User: The target is a DUF6894 family protein from Alphaproteobacteria: MPQLFIHTTNSTFSSRDAGADYDSVDAAMAFGVQGAIAIASDEVNGGKSGAAVEVAVEREDGSVVLRSTVAVSVHPLLTLDPFTPGTTRPNAG

The starting minibinder is: SEELNYDKSLSFDENVERLSEIIRLAFTSFIRAAKEAKERGEDPAEVVIDRPGFGQVLLSSQSRELGEENGRKLLEAIVERLAQ

How does it sit?

Advisor: Every structure and outcome here is a computed prediction, untested by experiment. The binder's Glu2, Leu4 and Asn5 hydrogen-bond along the target's backbone between Thr12 and Arg16. Its Leu4, Ala26, Phe27 and Val57 surround target Phe13, while the backbone of Thr28, Ser29 and Phe30, at the start of its second helix, bonds to target Asp42. Its fourth helix lies against the target's helix and reaches target Ala18 through Ser60.

Each trial is compared with the best design so far, called the reference.

User: What happens on changing binder serine 29 to histidine?

Advisor: It scores far below the reference. Ser29 bonds to target Asp42 through both backbone and side chain, and the variant has no reliable placement. A bulky ring probably fits poorly where the helix meets that carboxylate.

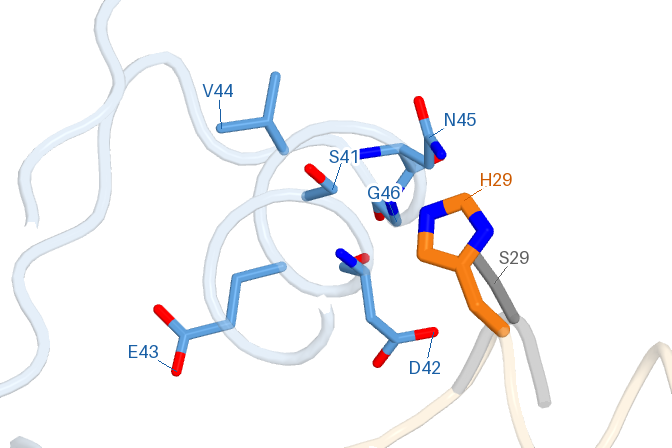
Serine 29 to histidine, overlaid on the earlier pose near target Asp42 and Asn45, with the old side chain gray, the new orange and target residues blue. In every panel, a dashed line is a polar contact in that particular model; the discussion ignores those that don't recur across predictions.

User: And phenylalanine 27 to valine?

Advisor: A large predicted loss. Phe27 rests against target Phe13 and Ile39, and with valine the pose becomes uncertain. Valine is hydrophobic but likely too short to span this patch.

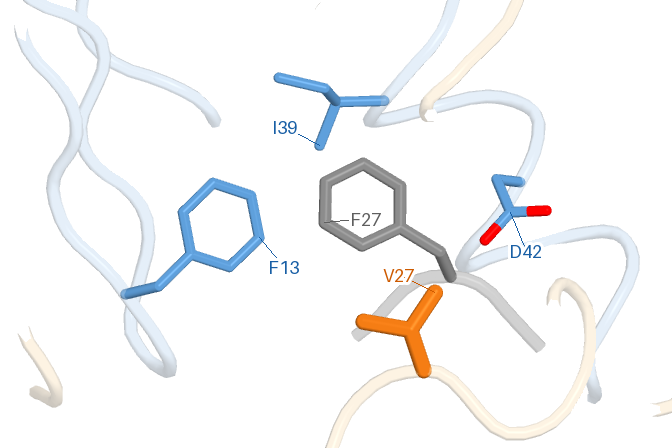
Phenylalanine 27 to valine, beside target Phe13, Ile39 and Asp42.

User: What about phenylalanine 27 to histidine?

Advisor: This falls far below the reference, with no dependable pose. Histidine keeps a ring, but a smaller, more polar one, which presumably suits target Phe13 and Ile39 poorly.

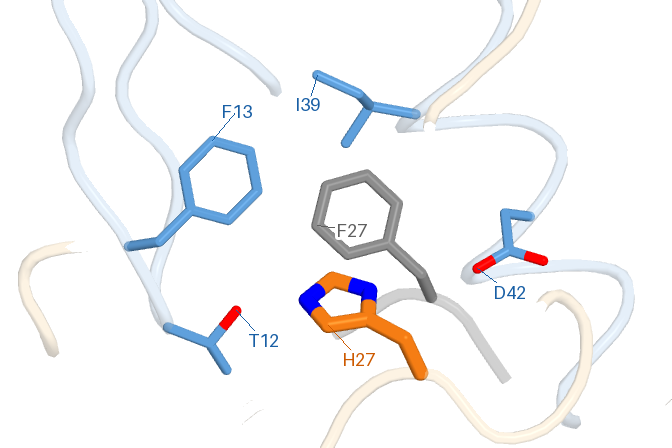
Phenylalanine 27 to histidine, near target Thr12, Phe13, Ile39 and Asp42.

User: Phenylalanine 27 to leucine?

Advisor: A predicted loss, though milder than with valine or histidine. The placement is again uncertain, but the ordering suggests that hydrophobic bulk matters beside target Phe13 and Ile39, and leucine supplies only part of it.

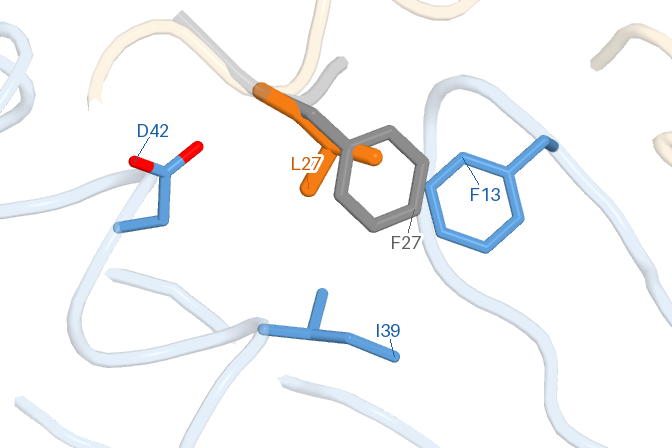
Phenylalanine 27 to leucine, beside target Phe13, Ile39 and Asp42.

User: How does asparagine 5 to tyrosine fare?

Advisor: It scores far below the reference. Asn5 hydrogen-bonds to the backbone of target Arg16, whereas the variant cannot be placed confidently. Tyrosine probably cannot reproduce the short amide's bonding geometry.

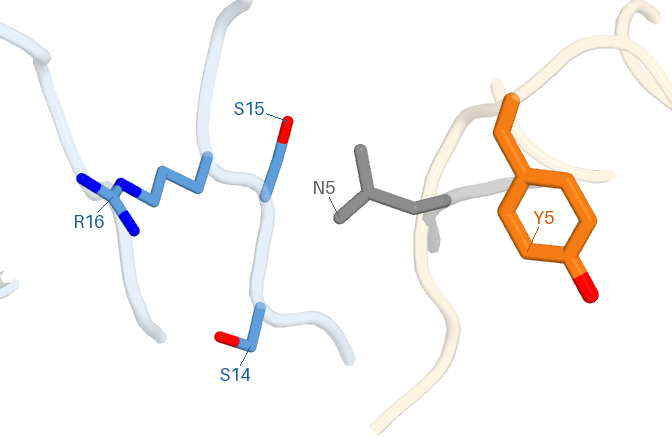
Asparagine 5 to tyrosine, alongside target Ser14, Ser15 and Arg16.

User: And glutamate 3 to serine?

Advisor: A predicted gain, so Ser3 enters the reference. Either residue only grazes target Ser14. Elsewhere, binder Phe27 gains contact with target Asp42 and binder Arg64 bonds to the backbone of target Asp17, while binder Thr28 loses its bond to Asp42. The contacts at position 3 itself do not explain the gain.

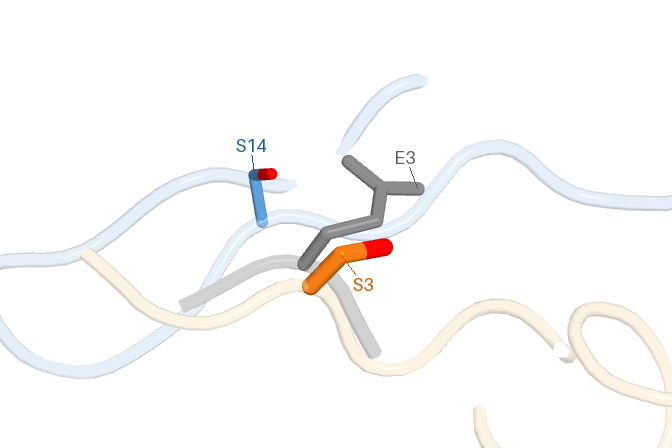
Glutamate 3 to serine, next to target Ser14.

User: What about serine 60 to lysine?

Advisor: The predicted loss is large. Ser60 sits against target Asp17 and bonds to the backbone of target Ala18 through its own backbone and hydroxyl. Lysine leaves the pose unresolved, perhaps because a long chain cannot fit where the backbones approach so closely.

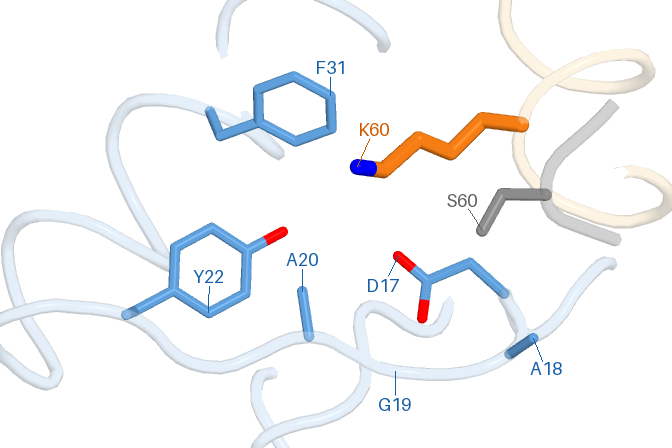
Serine 60 to lysine, near target Asp17, Ala18 and Phe31.

User: With Ser3 present, what does phenylalanine 27 to histidine do?

Advisor: It again scores far below the reference. Phe27 here leans on target Phe13 and Asp42, and histidine gives no trustworthy placement. The apparent need for a large nonpolar side chain persists.

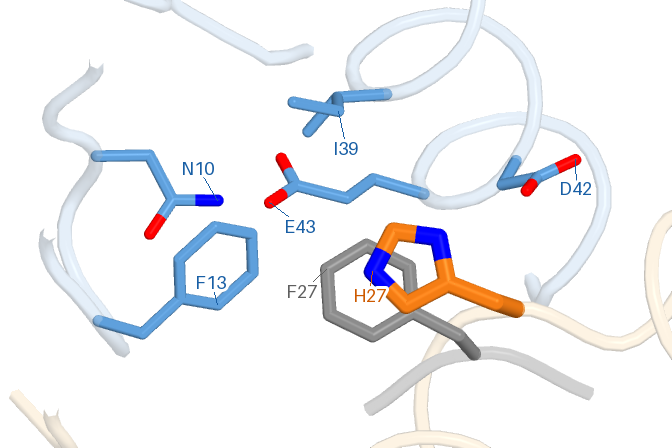
Phenylalanine 27 to histidine, among target Phe13, Ile39, Asp42 and Glu43.

User: Proline 44 to leucine?

Advisor: A large predicted loss, with an uncertain pose. Pro44, in the binder's third helix, has no stable target contact, so the interface offers no explanation. Its rigid ring may help shape the binder's own fold.

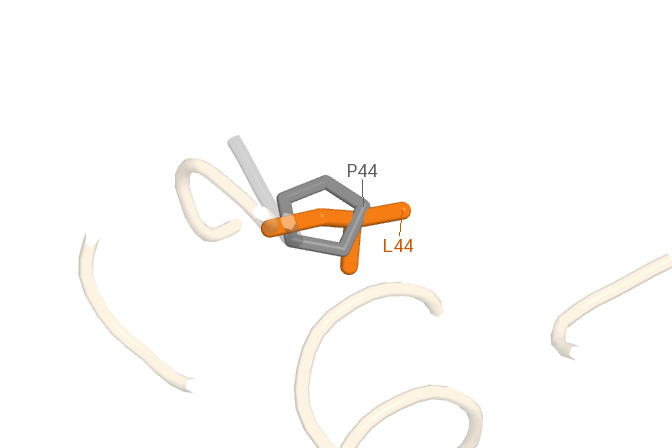
Proline 44 to leucine, with no target residue close enough to draw.

User: And glycine 53 to methionine?

Advisor: It scores far above the reference and is carried forward. Gly53, in the fourth helix, only skims target Gln34, Gly35 and Ala38, whereas methionine reaches target Ile39 and Asp42. Its flexible, nonpolar chain plausibly fills space that glycine leaves empty. Binder Ala26 also gains contact with target Phe13, and binder Thr28 recovers its backbone bond to Asp42.

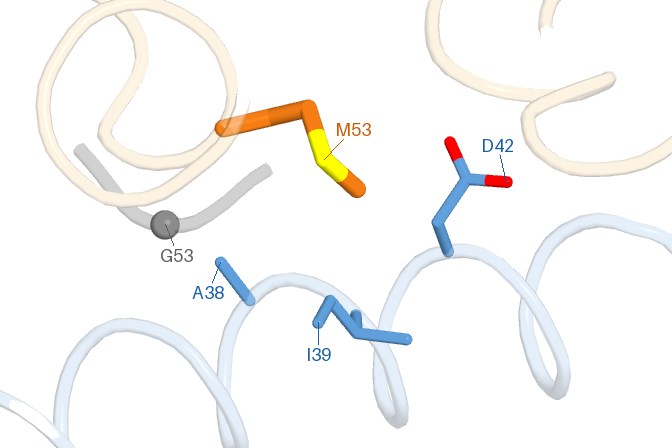
Glycine 53 to methionine, with the old binder overlaid on the new pose near target Ala38, Ile39 and Asp42.

User: How does glutamate 2 to serine fare?

Advisor: Far below the reference. Both residues make the same backbone hydrogen bonds with target Thr12 and Ser14, so the contacts leave this unexplained.

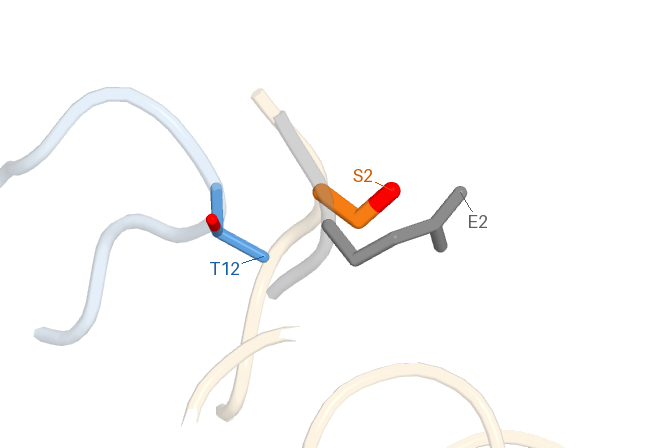
Glutamate 2 to serine, next to target Thr12.

User: What about serine 60 to valine?

Advisor: That brings a large predicted loss. Ser60 pairs its backbone with that of target Ala18, and the variant has no convincing pose. Since branched valine and long lysine both lose, this spot seems to favor something small and polar.

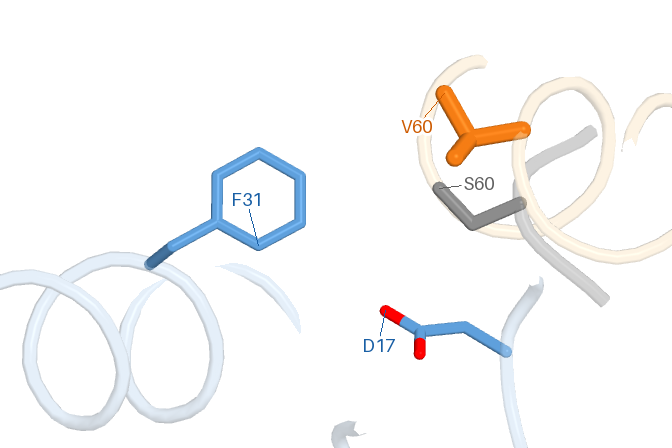
Serine 60 to valine, overlaid on the earlier pose near target Asp17 and Phe31.

User: Phenylalanine 30 to tyrosine?

Advisor: It scores far below the reference. The backbone of Phe30 bonds to target Asp42, which Tyr30 hardly reaches, and binder Ser29 trades packing against Asp42 for a hydrogen bond. The added hydroxyl may disturb how this helix seats.

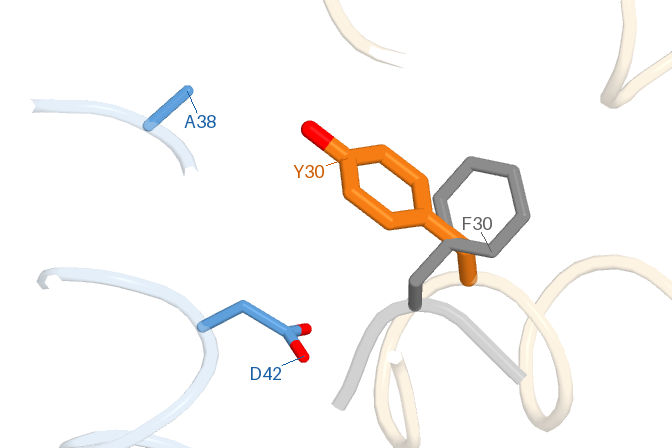
Phenylalanine 30 to tyrosine, near target Ala38 and Asp42.

User: And arginine 32 to glutamine?

Advisor: It scores about level with the reference, which keeps Arg32. Arginine, in the second helix, bonds to the backbone of target Asn45, while glutamine makes no lasting contact. That bond appears dispensable.

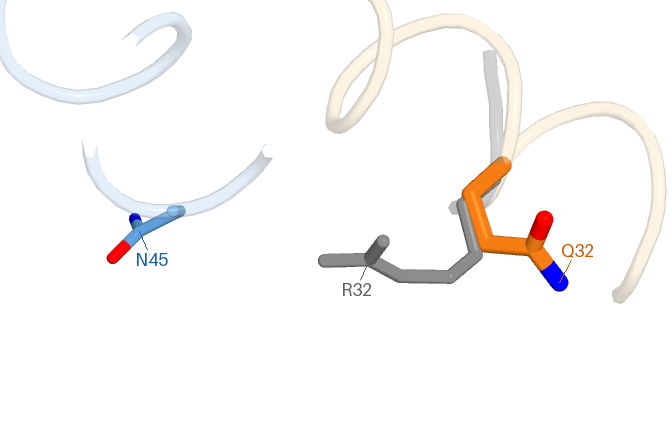
Arginine 32 to glutamine, next to target Asn45.

User: What about phenylalanine 30 to methionine?

Advisor: A predicted gain, and Met30 joins the reference. The backbone bond to target Asp42 survives, binder Arg51 gains a salt bridge to that same aspartate, and binder Pro52 settles against target Ala38. A flexible nonpolar chain may let these neighbors seat better than either aromatic ring does.

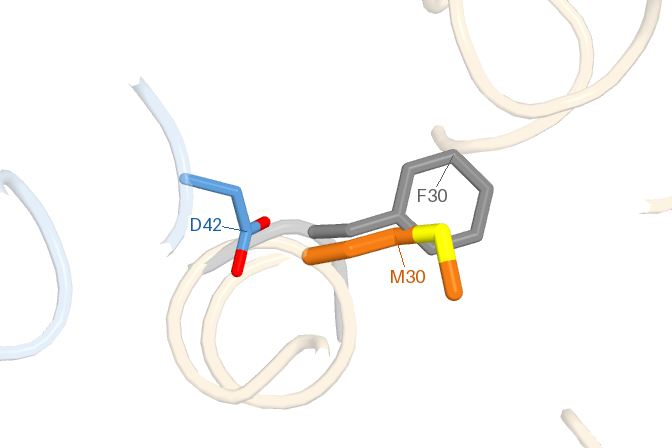
Phenylalanine 30 to methionine, near target Asp42.

User: Serine 1 to asparagine?

Advisor: Essentially a tie, so Ser1 stays. Both bond to the backbone of target Asn10 and touch target Phe13. Asparagine adds a bond to the Phe13 backbone and contact with target Thr12, but such additions may be worth little at a chain end.

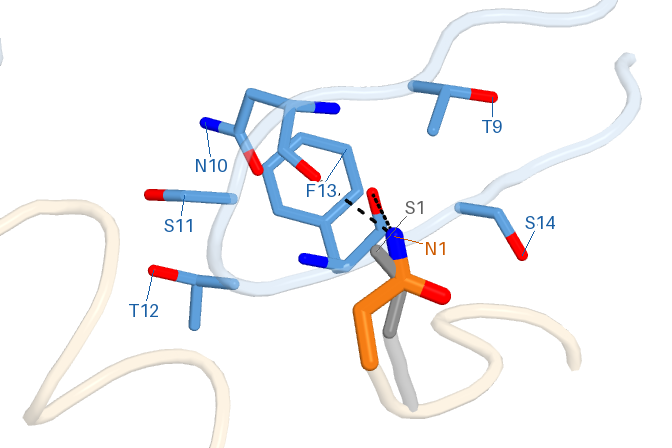
Serine 1 to asparagine, beside target Asn10, Thr12 and Phe13.

User: And serine 3 to tyrosine?

Advisor: The outcome is about unchanged, and the reference keeps Ser3. Serine brushes target Ser14, and tyrosine only brushes target Ser14 and Arg16, so the ring seems to find little to hold.

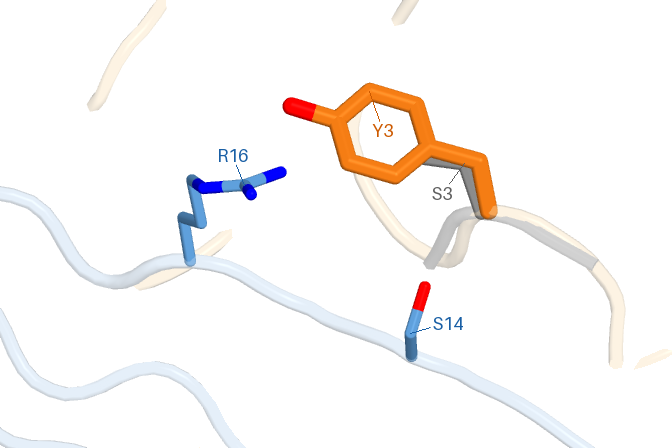
Serine 3 to tyrosine, near target Ser14 and Arg16.

User: Which design is best overall, and what does this target want?

Advisor: The best carries glutamate 3 to serine, glycine 53 to methionine and phenylalanine 30 to methionine. It scores far above the start, with a confidently predicted interface: SESLNYDKSLSFDENVERLSEIIRLAFTSMIRAAKEAKERGEDPAEVVIDRPMFGQVLLSSQSRELGEENGRKLLEAIVERLAQ

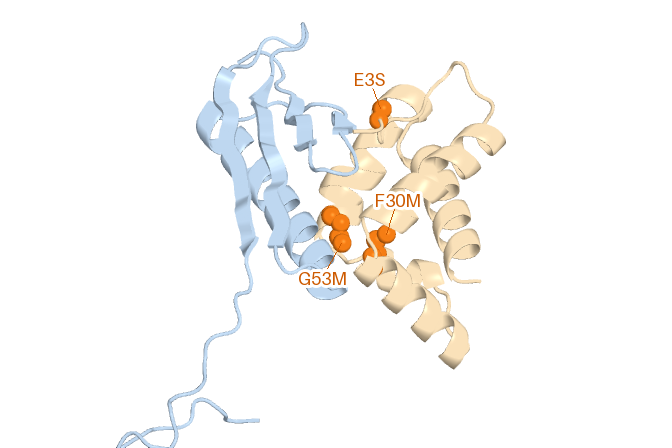
The whole final complex, with the target pale blue, the binder pale orange and side chains that differ from the start as orange spheres.

The predictions favor nonpolar cover for target Phe13 and the nearby helix, with phenylalanine at binder position 27 and methionine at 53. They favor holding target Asp42 with the backbone of binder residues 28 to 30, using a small serine at 29 and a flexible methionine at 30, alongside a salt bridge from binder Arg51. Against the target's backbone, they prefer the binder's compact, polar Asn5 and Ser60.

They disfavor smaller or more polar residues at binder position 27, added bulk at 5, 29 or 60, and tyrosine at 30. They also favor keeping binder Glu2 and Pro44, although the contacts do not show why. Binder positions 1, 3 and 32 look more tolerant, though serine scores above glutamate at 3.